Designing a minibinder against a GNAT family acetyltransferase

A methionine at the very start of the chain marked this site on a GNAT family acetyltransferase from Actinoplanes lutulentus. It began a short strand that offered backbone hydrogen bonds to a partner.

Target sequence: MLTEDRERVDLDQVHRWLSEESYWAAGRERDVVMRSVEGSLPYSIFLGDEQVGFARAVTDGATFAWICDVYIDPAHRGHGLGTWMIDSIVESLTERGILRFLLATRDAHEVYRRSGFSELAGAQRFMEIDRRPTRNAILGHS

Starting binder, 65 residues: MRLEDMSVDELIEAIDELLREKYGLNGAPIYLRRDGTVIVKYDGRRYKMRATKENLIKIIKEIRQ

A model of the two together, with the target as the first chain:
Amino acid sequence: MLTEDRERVDLDQVHRWLSEESYWAAGRERDVVMRSVEGSLPYSIFLGDEQVGFARAVTDGATFAWICDVYIDPAHRGHGLGTWMIDSIVESLTERGILRFLLATRDAHEVYRRSGFSELAGAQRFMEIDRRPTRNAILGHS
Amino acid sequence: MRLEDMSVDELIEAIDELLREKYGLNGAPIYLRRDGTVIVKYDGRRYKMRATKENLIKIIKEIRQ
Repeated sequence: MLTEDRERVDLDQVHRWLSEESYWAAGRERDVVMRSVEGSLPYSIFLGDEQVGFARAVTDGATFAWICDVYIDPAHRGHGLGTWMIDSIVESLTERGILRFLLATRDAHEVYRRSGFSELAGAQRFMEIDRRPTRNAILGHS
Repeated sequence: MRLEDMSVDELIEAIDELLREKYGLNGAPIYLRRDGTVIVKYDGRRYKMRATKENLIKIIKEIRQ
């Protein structure tokens, strides 16, 4: 079951997935994970009482949504759960009037292309200040 | 227990179990939205409705066929 119920989010599991098993959030502290969930729309996939998937949408509820922290438990991959979750999020938020969806991915472009995402035209119009520690500093040096 | 005696939450859990038993995760997902809309997808069909007892009971009966 896919649900938006914040009270069902298994914060310890989500923290472990993001901090210990993701490339983009390696070493993220539990307090940061908790605040990020509080400040966004969390989506959870459950099999019975077990959480097997997560995503969050950062949005003003009106003009755009940033979809991030998308994770499916490796034991449950290969069954279309990630695509189903992303399609459901985009449809639901589109019905609320949000017409622009953004995400970043290192290596899952084909997965998101099936959900209707495409690479940015005119990506040079996007500018950033990036103050995150380097990947080597987050993951350590060896 | 009769379907009419079940709560909305119990009916939703029953649909989730039926879909999981009959189709697995790839065949028939259920999505409960915060606005009280339920989306059920099974057997190439997609249902979008209010999460009322009447609607949920109707879906259970259709899945059981």

The binder's first strand paired with target Leu2 through the backbones of Ile30 and Leu32. Binder Tyr31 lay against Leu2, Glu4, Ser88 and Ser92, and loop residue Asn26 hydrogen-bonded to His79. Salt bridges joined binder Glu13 to Arg8, Arg46 to Glu91, and both Arg33 and Lys48 to Glu95.

Every structure here, and every gain, loss or tie, was computed rather than measured. Each mutant was made from and compared with the baseline, the best design up to that point. Replacements always refer to the binder.

Mutant 1. Leu32Val scored above the starting design and became the baseline. Valine kept the backbone bond to target Leu2 and added contact with Met1, as did binder Ile12 and Glu13. Beta-branched residues suit strands, so valine may have steadied the pairing while helping to enclose the methionine.

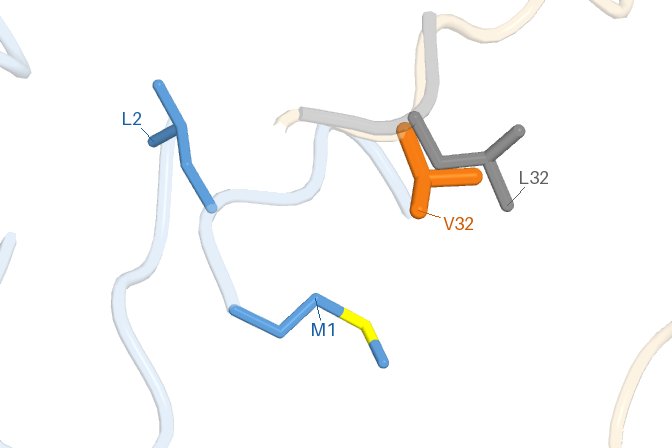
Leu32Val beside target Met1 and Leu2, with the old side chain gray, the new one orange and target residues blue. Throughout, dashed lines are the polar contacts of just the one model drawn; the text counts only contacts that most of the models share.

Mutant 2. Asn26Gln with Tyr42Phe was a far better predicted binder, and both were kept. Gln26 only grazed target His79, giving up the hydrogen bond, and position 42 had no lasting target contact either way. Binder Pro29 newly reached Met1, Leu81 and Trp84. The loop may have settled differently, but neither replacement could be credited alone.

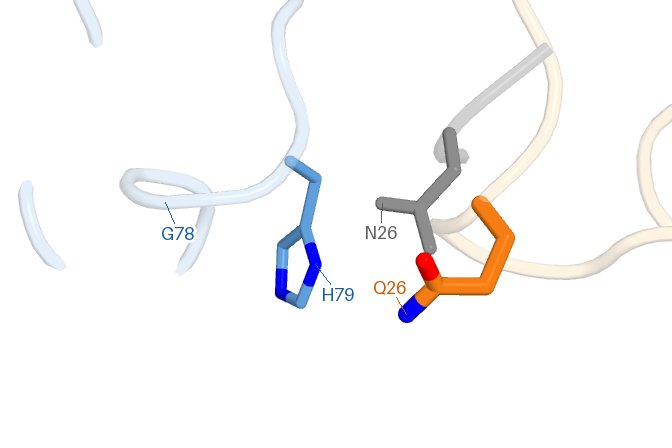
Asn26Gln near target Gly78 and His79.

Mutant 3. Val32Thr and Arg33Lys together scored far below the baseline. Thr32 added hydrogen bonds to target Thr3 and Glu4, and Lys33 preserved the Glu95 salt bridge. However, binder Ala28 left Trp84, and Pro29 left Met1 and Leu81. The new polar bonds perhaps failed to repay that lost packing.

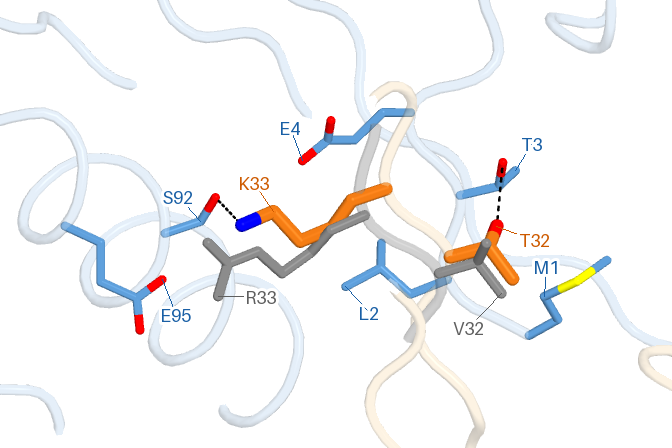
Val32Thr and Arg33Lys with target Met1, Leu2, Thr3, Glu4, Ser92 and Glu95.

Mutant 4. Combining Arg33Asp, Lys41Gln and Arg46His gave a much poorer predicted binder. Asp33 lost the salt bridge to target Glu95, His46 reduced the Glu91 bridge to a hydrogen bond, and Gln41 still touched Trp84. Removing three positive charges near an acidic helix probably outweighed a new bridge from binder Asp35 to Arg96.

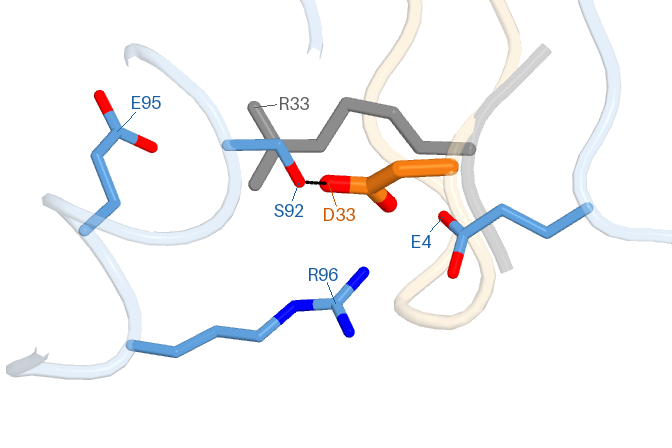
Arg33Asp among target Glu4, Ser92, Glu95 and Arg96.

Mutant 5. Leu25Ile, Tyr31Ile and Arg46Glu scored far below the baseline. No reliable complex emerged, so new contacts could not be read. The replacements disturbed a leucine on target His79, removed a broadly contacting ring and put an acid where arginine had paired with Glu91; any of these could have contributed.

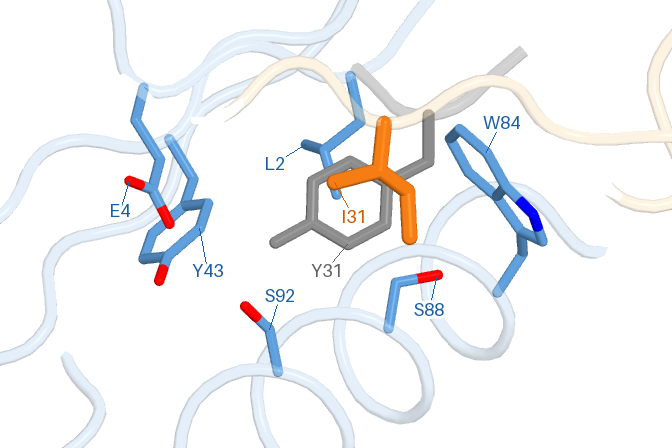
Tyr31Ile with target Leu2, Glu4, Tyr43, Trp84, Ser88 and Ser92.

Mutant 6. Tyr31Leu alone was expected to be a much weaker binder. Tyrosine had touched target Leu2, Glu4, Trp84, Ser88 and Ser92 and hydrogen-bonded to Glu4, whereas leucine reached only Leu2 and Tyr43. Spanning the target's strand and helix apparently took a larger side chain with a polar tip.

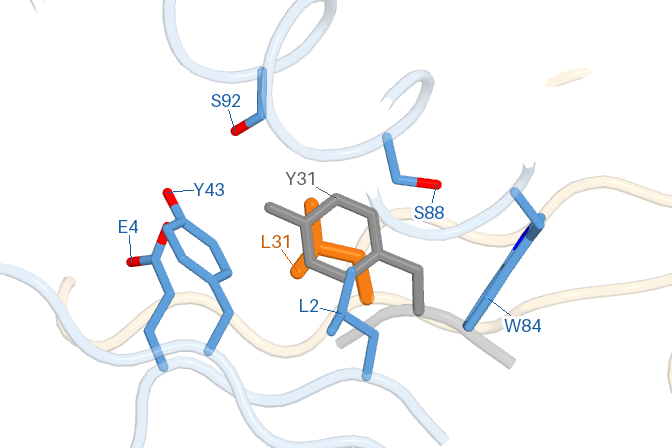
Tyr31Leu amid target Leu2, Glu4, Tyr43, Trp84, Ser88 and Ser92.

Mutant 7. Leu25Met scored about level with the baseline and was not kept. Leucine had rested on target His79, and methionine extended to Leu47 and His76 as well. The wider contact brought no predicted benefit, possibly because fixing a flexible side chain in place has its own cost.

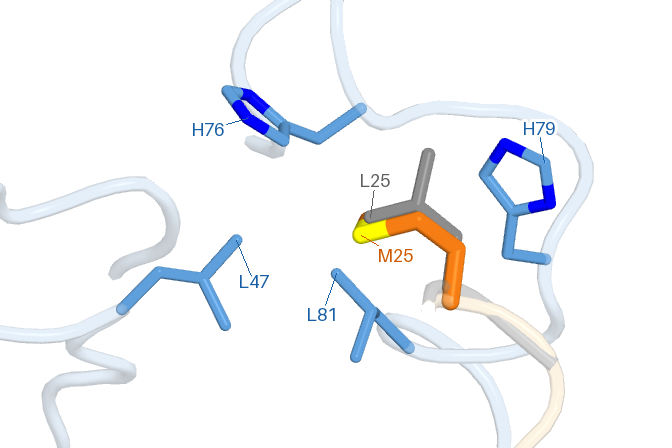
Leu25Met near target Leu47, His76, His79 and Leu81.

Mutant 8. Ile30Met was a poorer predicted binder. The backbone bond to target Leu2 survived, but the side chain no longer lay against Met1, and binder Asp16 lost its hydrogen bond to the Met1 backbone. Isoleucine's compact, branched shape seemed to fit the target's N-terminus better.

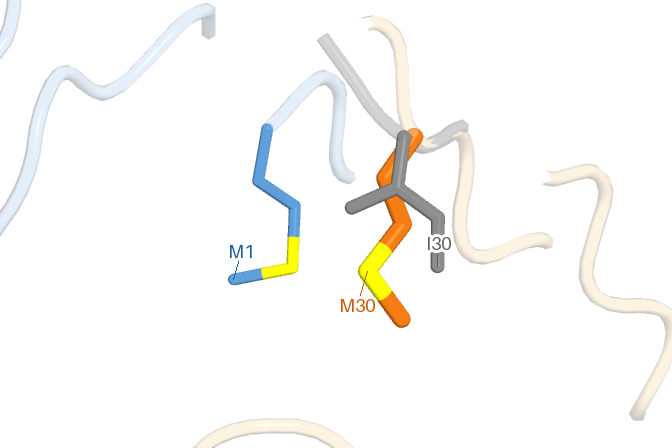
Ile30Met beside target Met1.

Mutant 9. With Glu13Asp, Ala28Glu and Ile30Phe, the design scored far below the baseline, and its placement on the target was uncertain. The original residues had engaged target Arg8, Trp84 and Met1, respectively. A shorter acid, a charge against tryptophan and a bulky ring were all plausible, inseparable causes.

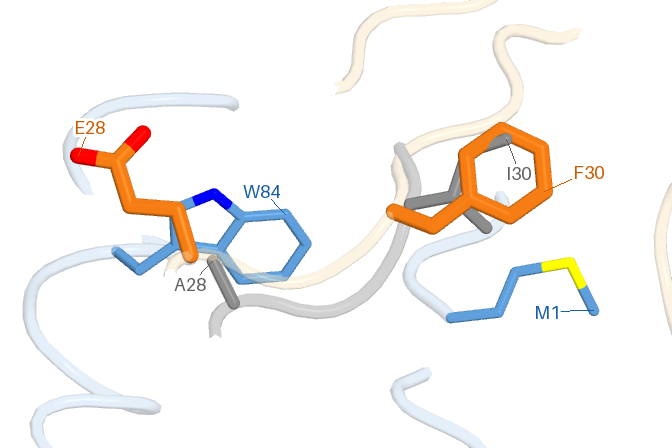
Ile30Phe and Ala28Glu with target Met1 and Trp84.

Mutant 10. Arg33His made a much poorer predicted binder. Histidine hydrogen-bonded to target Glu4 and Ser92 but lost the Glu95 salt bridge, although binder Arg46 gained one there. A shorter, mostly neutral side chain appeared unable to stand in for arginine.

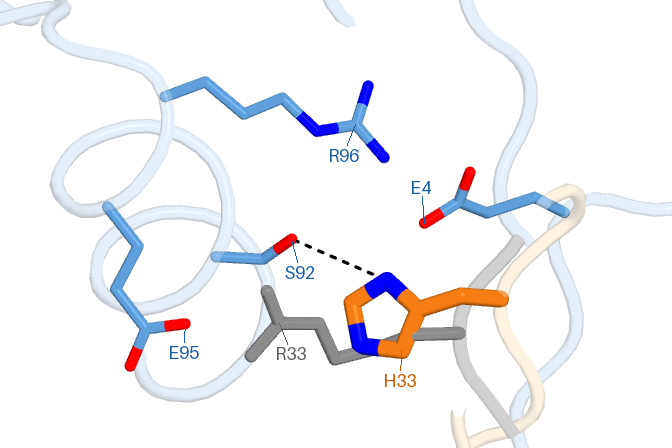
Arg33His facing target Glu4, Ser92, Glu95 and Arg96.

Mutant 11. Gln26Tyr was expected to be a stronger binder and became the baseline. Where glutamine had merely brushed target His79, tyrosine packed against His79 and Leu81 and hydrogen-bonded to His76. This combination of ring and polar tip probably outweighed the contacts lost by binder Asp16, Leu25 and Ala28.

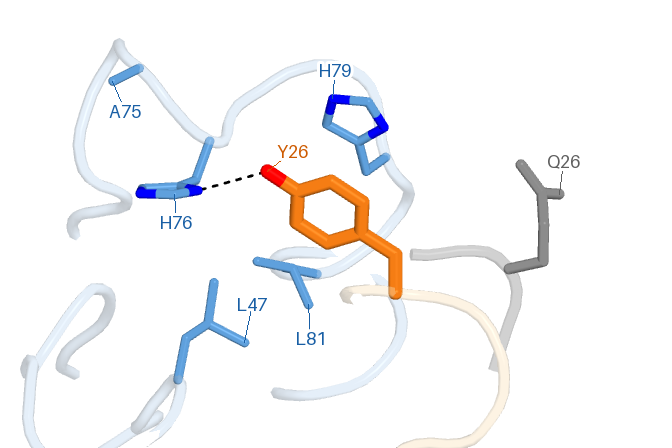
Gln26Tyr, with the old binder laid onto the new pose, near target Leu47, Ala75, His76, His79 and Leu81.

Mutant 12. Arg20Tyr scored far below the baseline. This arginine, in the binder's first helix, had scarcely reached target Gly48, and tyrosine made no persistent target contact. The contacts did not explain so large a drop.

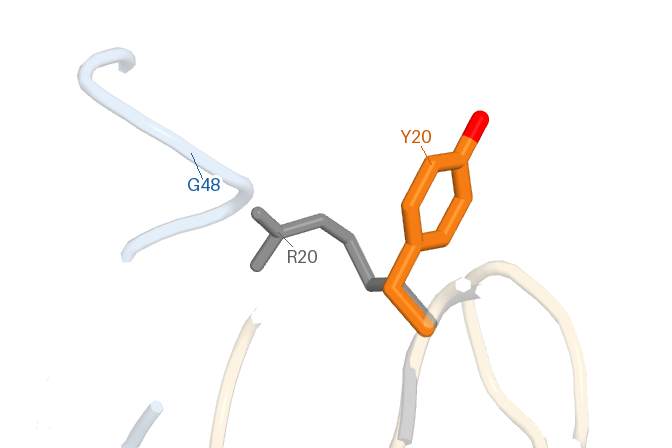
Arg20Tyr near target Gly48.

Mutant 13. The pair Tyr26Lys and Ile30Leu was expected to bind much more weakly. Lys26 touched target His79 but lost Leu81 and the His76 hydrogen bond, while Leu30 retained isoleucine's contacts with Met1 and Leu2. That pointed toward position 26, though the leucine was never tested alone.

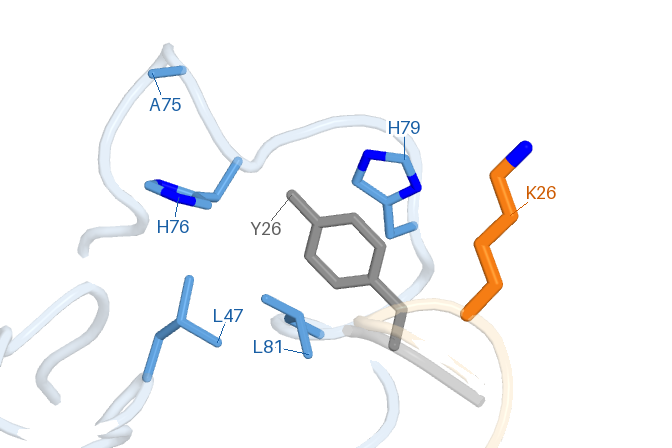
Tyr26Lys with target Leu47, Ala75, His76, His79 and Leu81.

Mutant 14. Leu25Pro, Pro29Gly and Val40Ser together scored above the baseline, and all were carried forward. Pro25 stayed on target Leu47, Gly29 largely withdrew from Trp84, and position 40 remained off the interface. Binder Tyr26 gained Leu47, and Asp16 regained the Met1 backbone. Shifting the loop's stiffness may have seated the tyrosine better, but no single replacement was isolated.

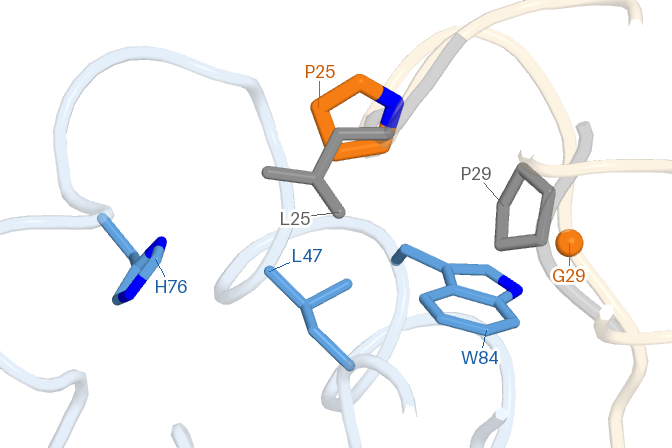
Leu25Pro and Pro29Gly near target Leu47, His76 and Trp84.

Mutant 15. Arg33Glu was a far poorer predicted binder. The hydrogen bond to target Ser92 remained, but the Glu95 salt bridge gave way to a negative charge close to both Glu4 and Glu95. Repulsion was the likely cause.

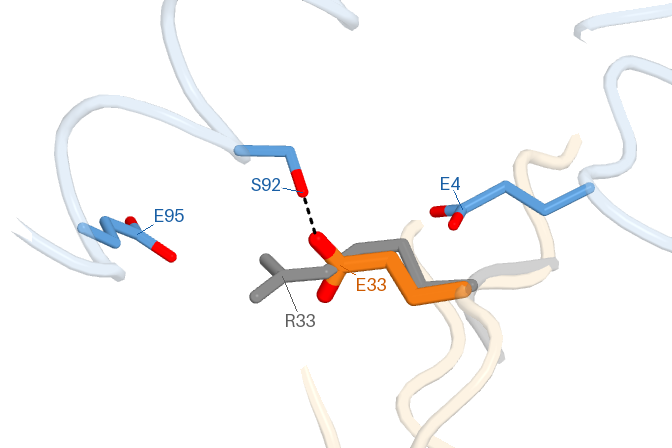
Arg33Glu with target Glu4, Ser92 and Glu95.

Mutant 16. Tyr26Phe scored far below the baseline. The ring still lay against target Leu47, His79 and Leu81, but it touched His76 without a hydrogen bond, and binder Tyr31 slipped off Ser92. Since only a hydroxyl had been removed, its bond to His76 probably helped anchor the ring.

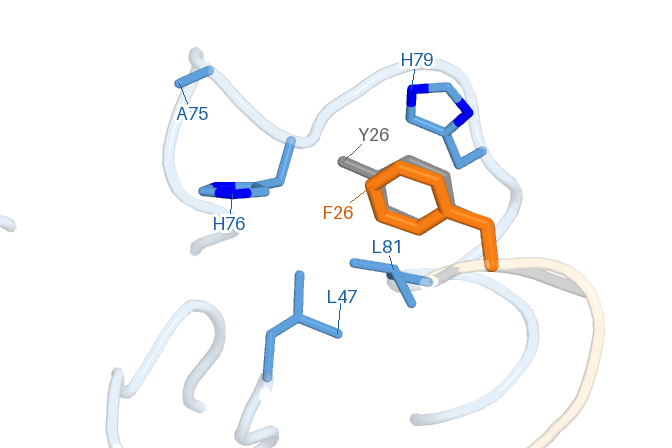
Tyr26Phe among target Leu47, Ala75, His76, His79 and Leu81.

Mutant 17. Val8Ile, Tyr31Leu and Ile59Met yielded a poorer predicted binder. Positions 8 and 59 lay off the interface. Leu31 again reached only target Leu2 and Tyr43, while binder Arg33 lost Ser92 and Glu95 and approached the like-charged Arg96. As in mutant 6, losing the tyrosine was the likeliest cause.

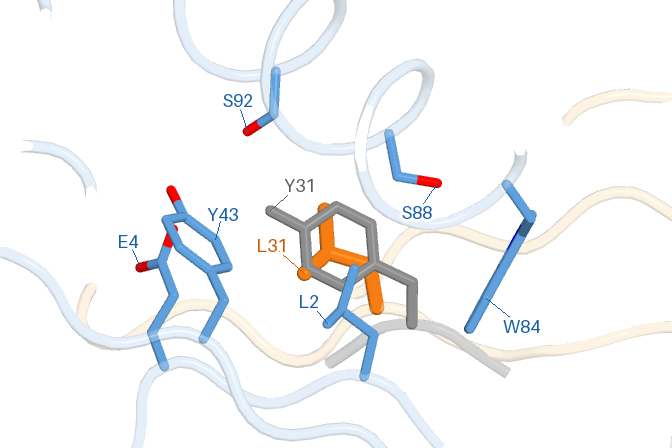
Tyr31Leu beside target Leu2, Glu4, Tyr43, Trp84, Ser88 and Ser92.

Mutant 18. Ala14Tyr, Tyr31Arg and Asp43Glu were together expected to give a weaker binder. Only position 31 held steady target contacts. Arginine touched Leu2 and Trp84, hydrogen-bonded to Ser88 and formed a salt bridge with Glu91, but gave up Glu4 and Ser92. The new partners apparently did not compensate, although the other replacements may have contributed.

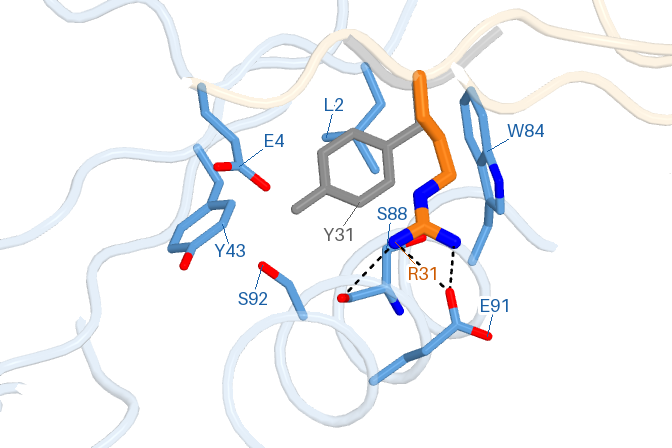
Tyr31Arg with target Leu2, Glu4, Tyr43, Trp84, Ser88, Glu91 and Ser92.

Mutant 14 was the best design overall. It scored far above the start, had a confidently predicted interface, and carried Leu25Pro, Asn26Tyr, Pro29Gly, Leu32Val, Val40Ser and Tyr42Phe.

Final sequence: MRLEDMSVDELIEAIDELLREKYGPYGAGIYVRRDGTVISKFDGRRYKMRATKENLIKIIKEIRQ

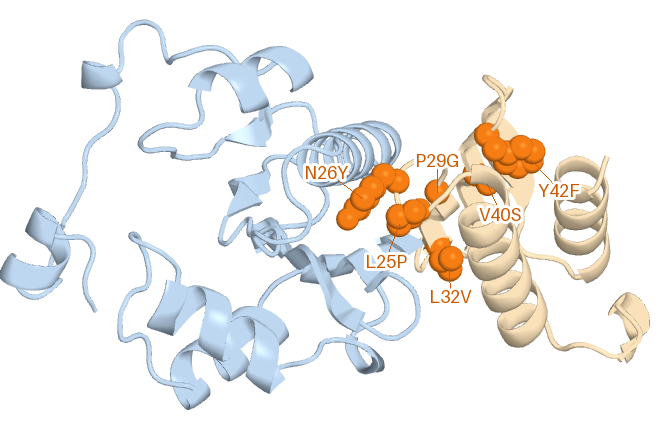
The whole final complex, with the target pale blue, the binder pale orange and side chains that differ from the start as orange spheres.

The predictions favored a binder strand paired with the backbone of target Leu2 and Glu4, with the branched, nonpolar Ile30 and Val32 against Met1. They favored tyrosine at two binder positions: at 31, spanning target Leu2, Glu4, Ser88 and Ser92, and at 26, lying on Leu47, His79 and Leu81 with its hydroxyl bonded to His76. Arginine was preferred at 33, facing Glu95. The best design also kept salt bridges from binder Arg46, Lys48 and Glu13 to target Glu91, Glu95 and Arg8, though these were never tested singly.

The predictions argued against an acid or histidine at binder position 33, leucine at 31, methionine at 30, phenylalanine at 26 and, for unclear reasons, tyrosine at 20. They favored preserving the strand pairing, both tyrosine hydrogen bonds and positive charge opposite the acidic helix over simply adding contacts.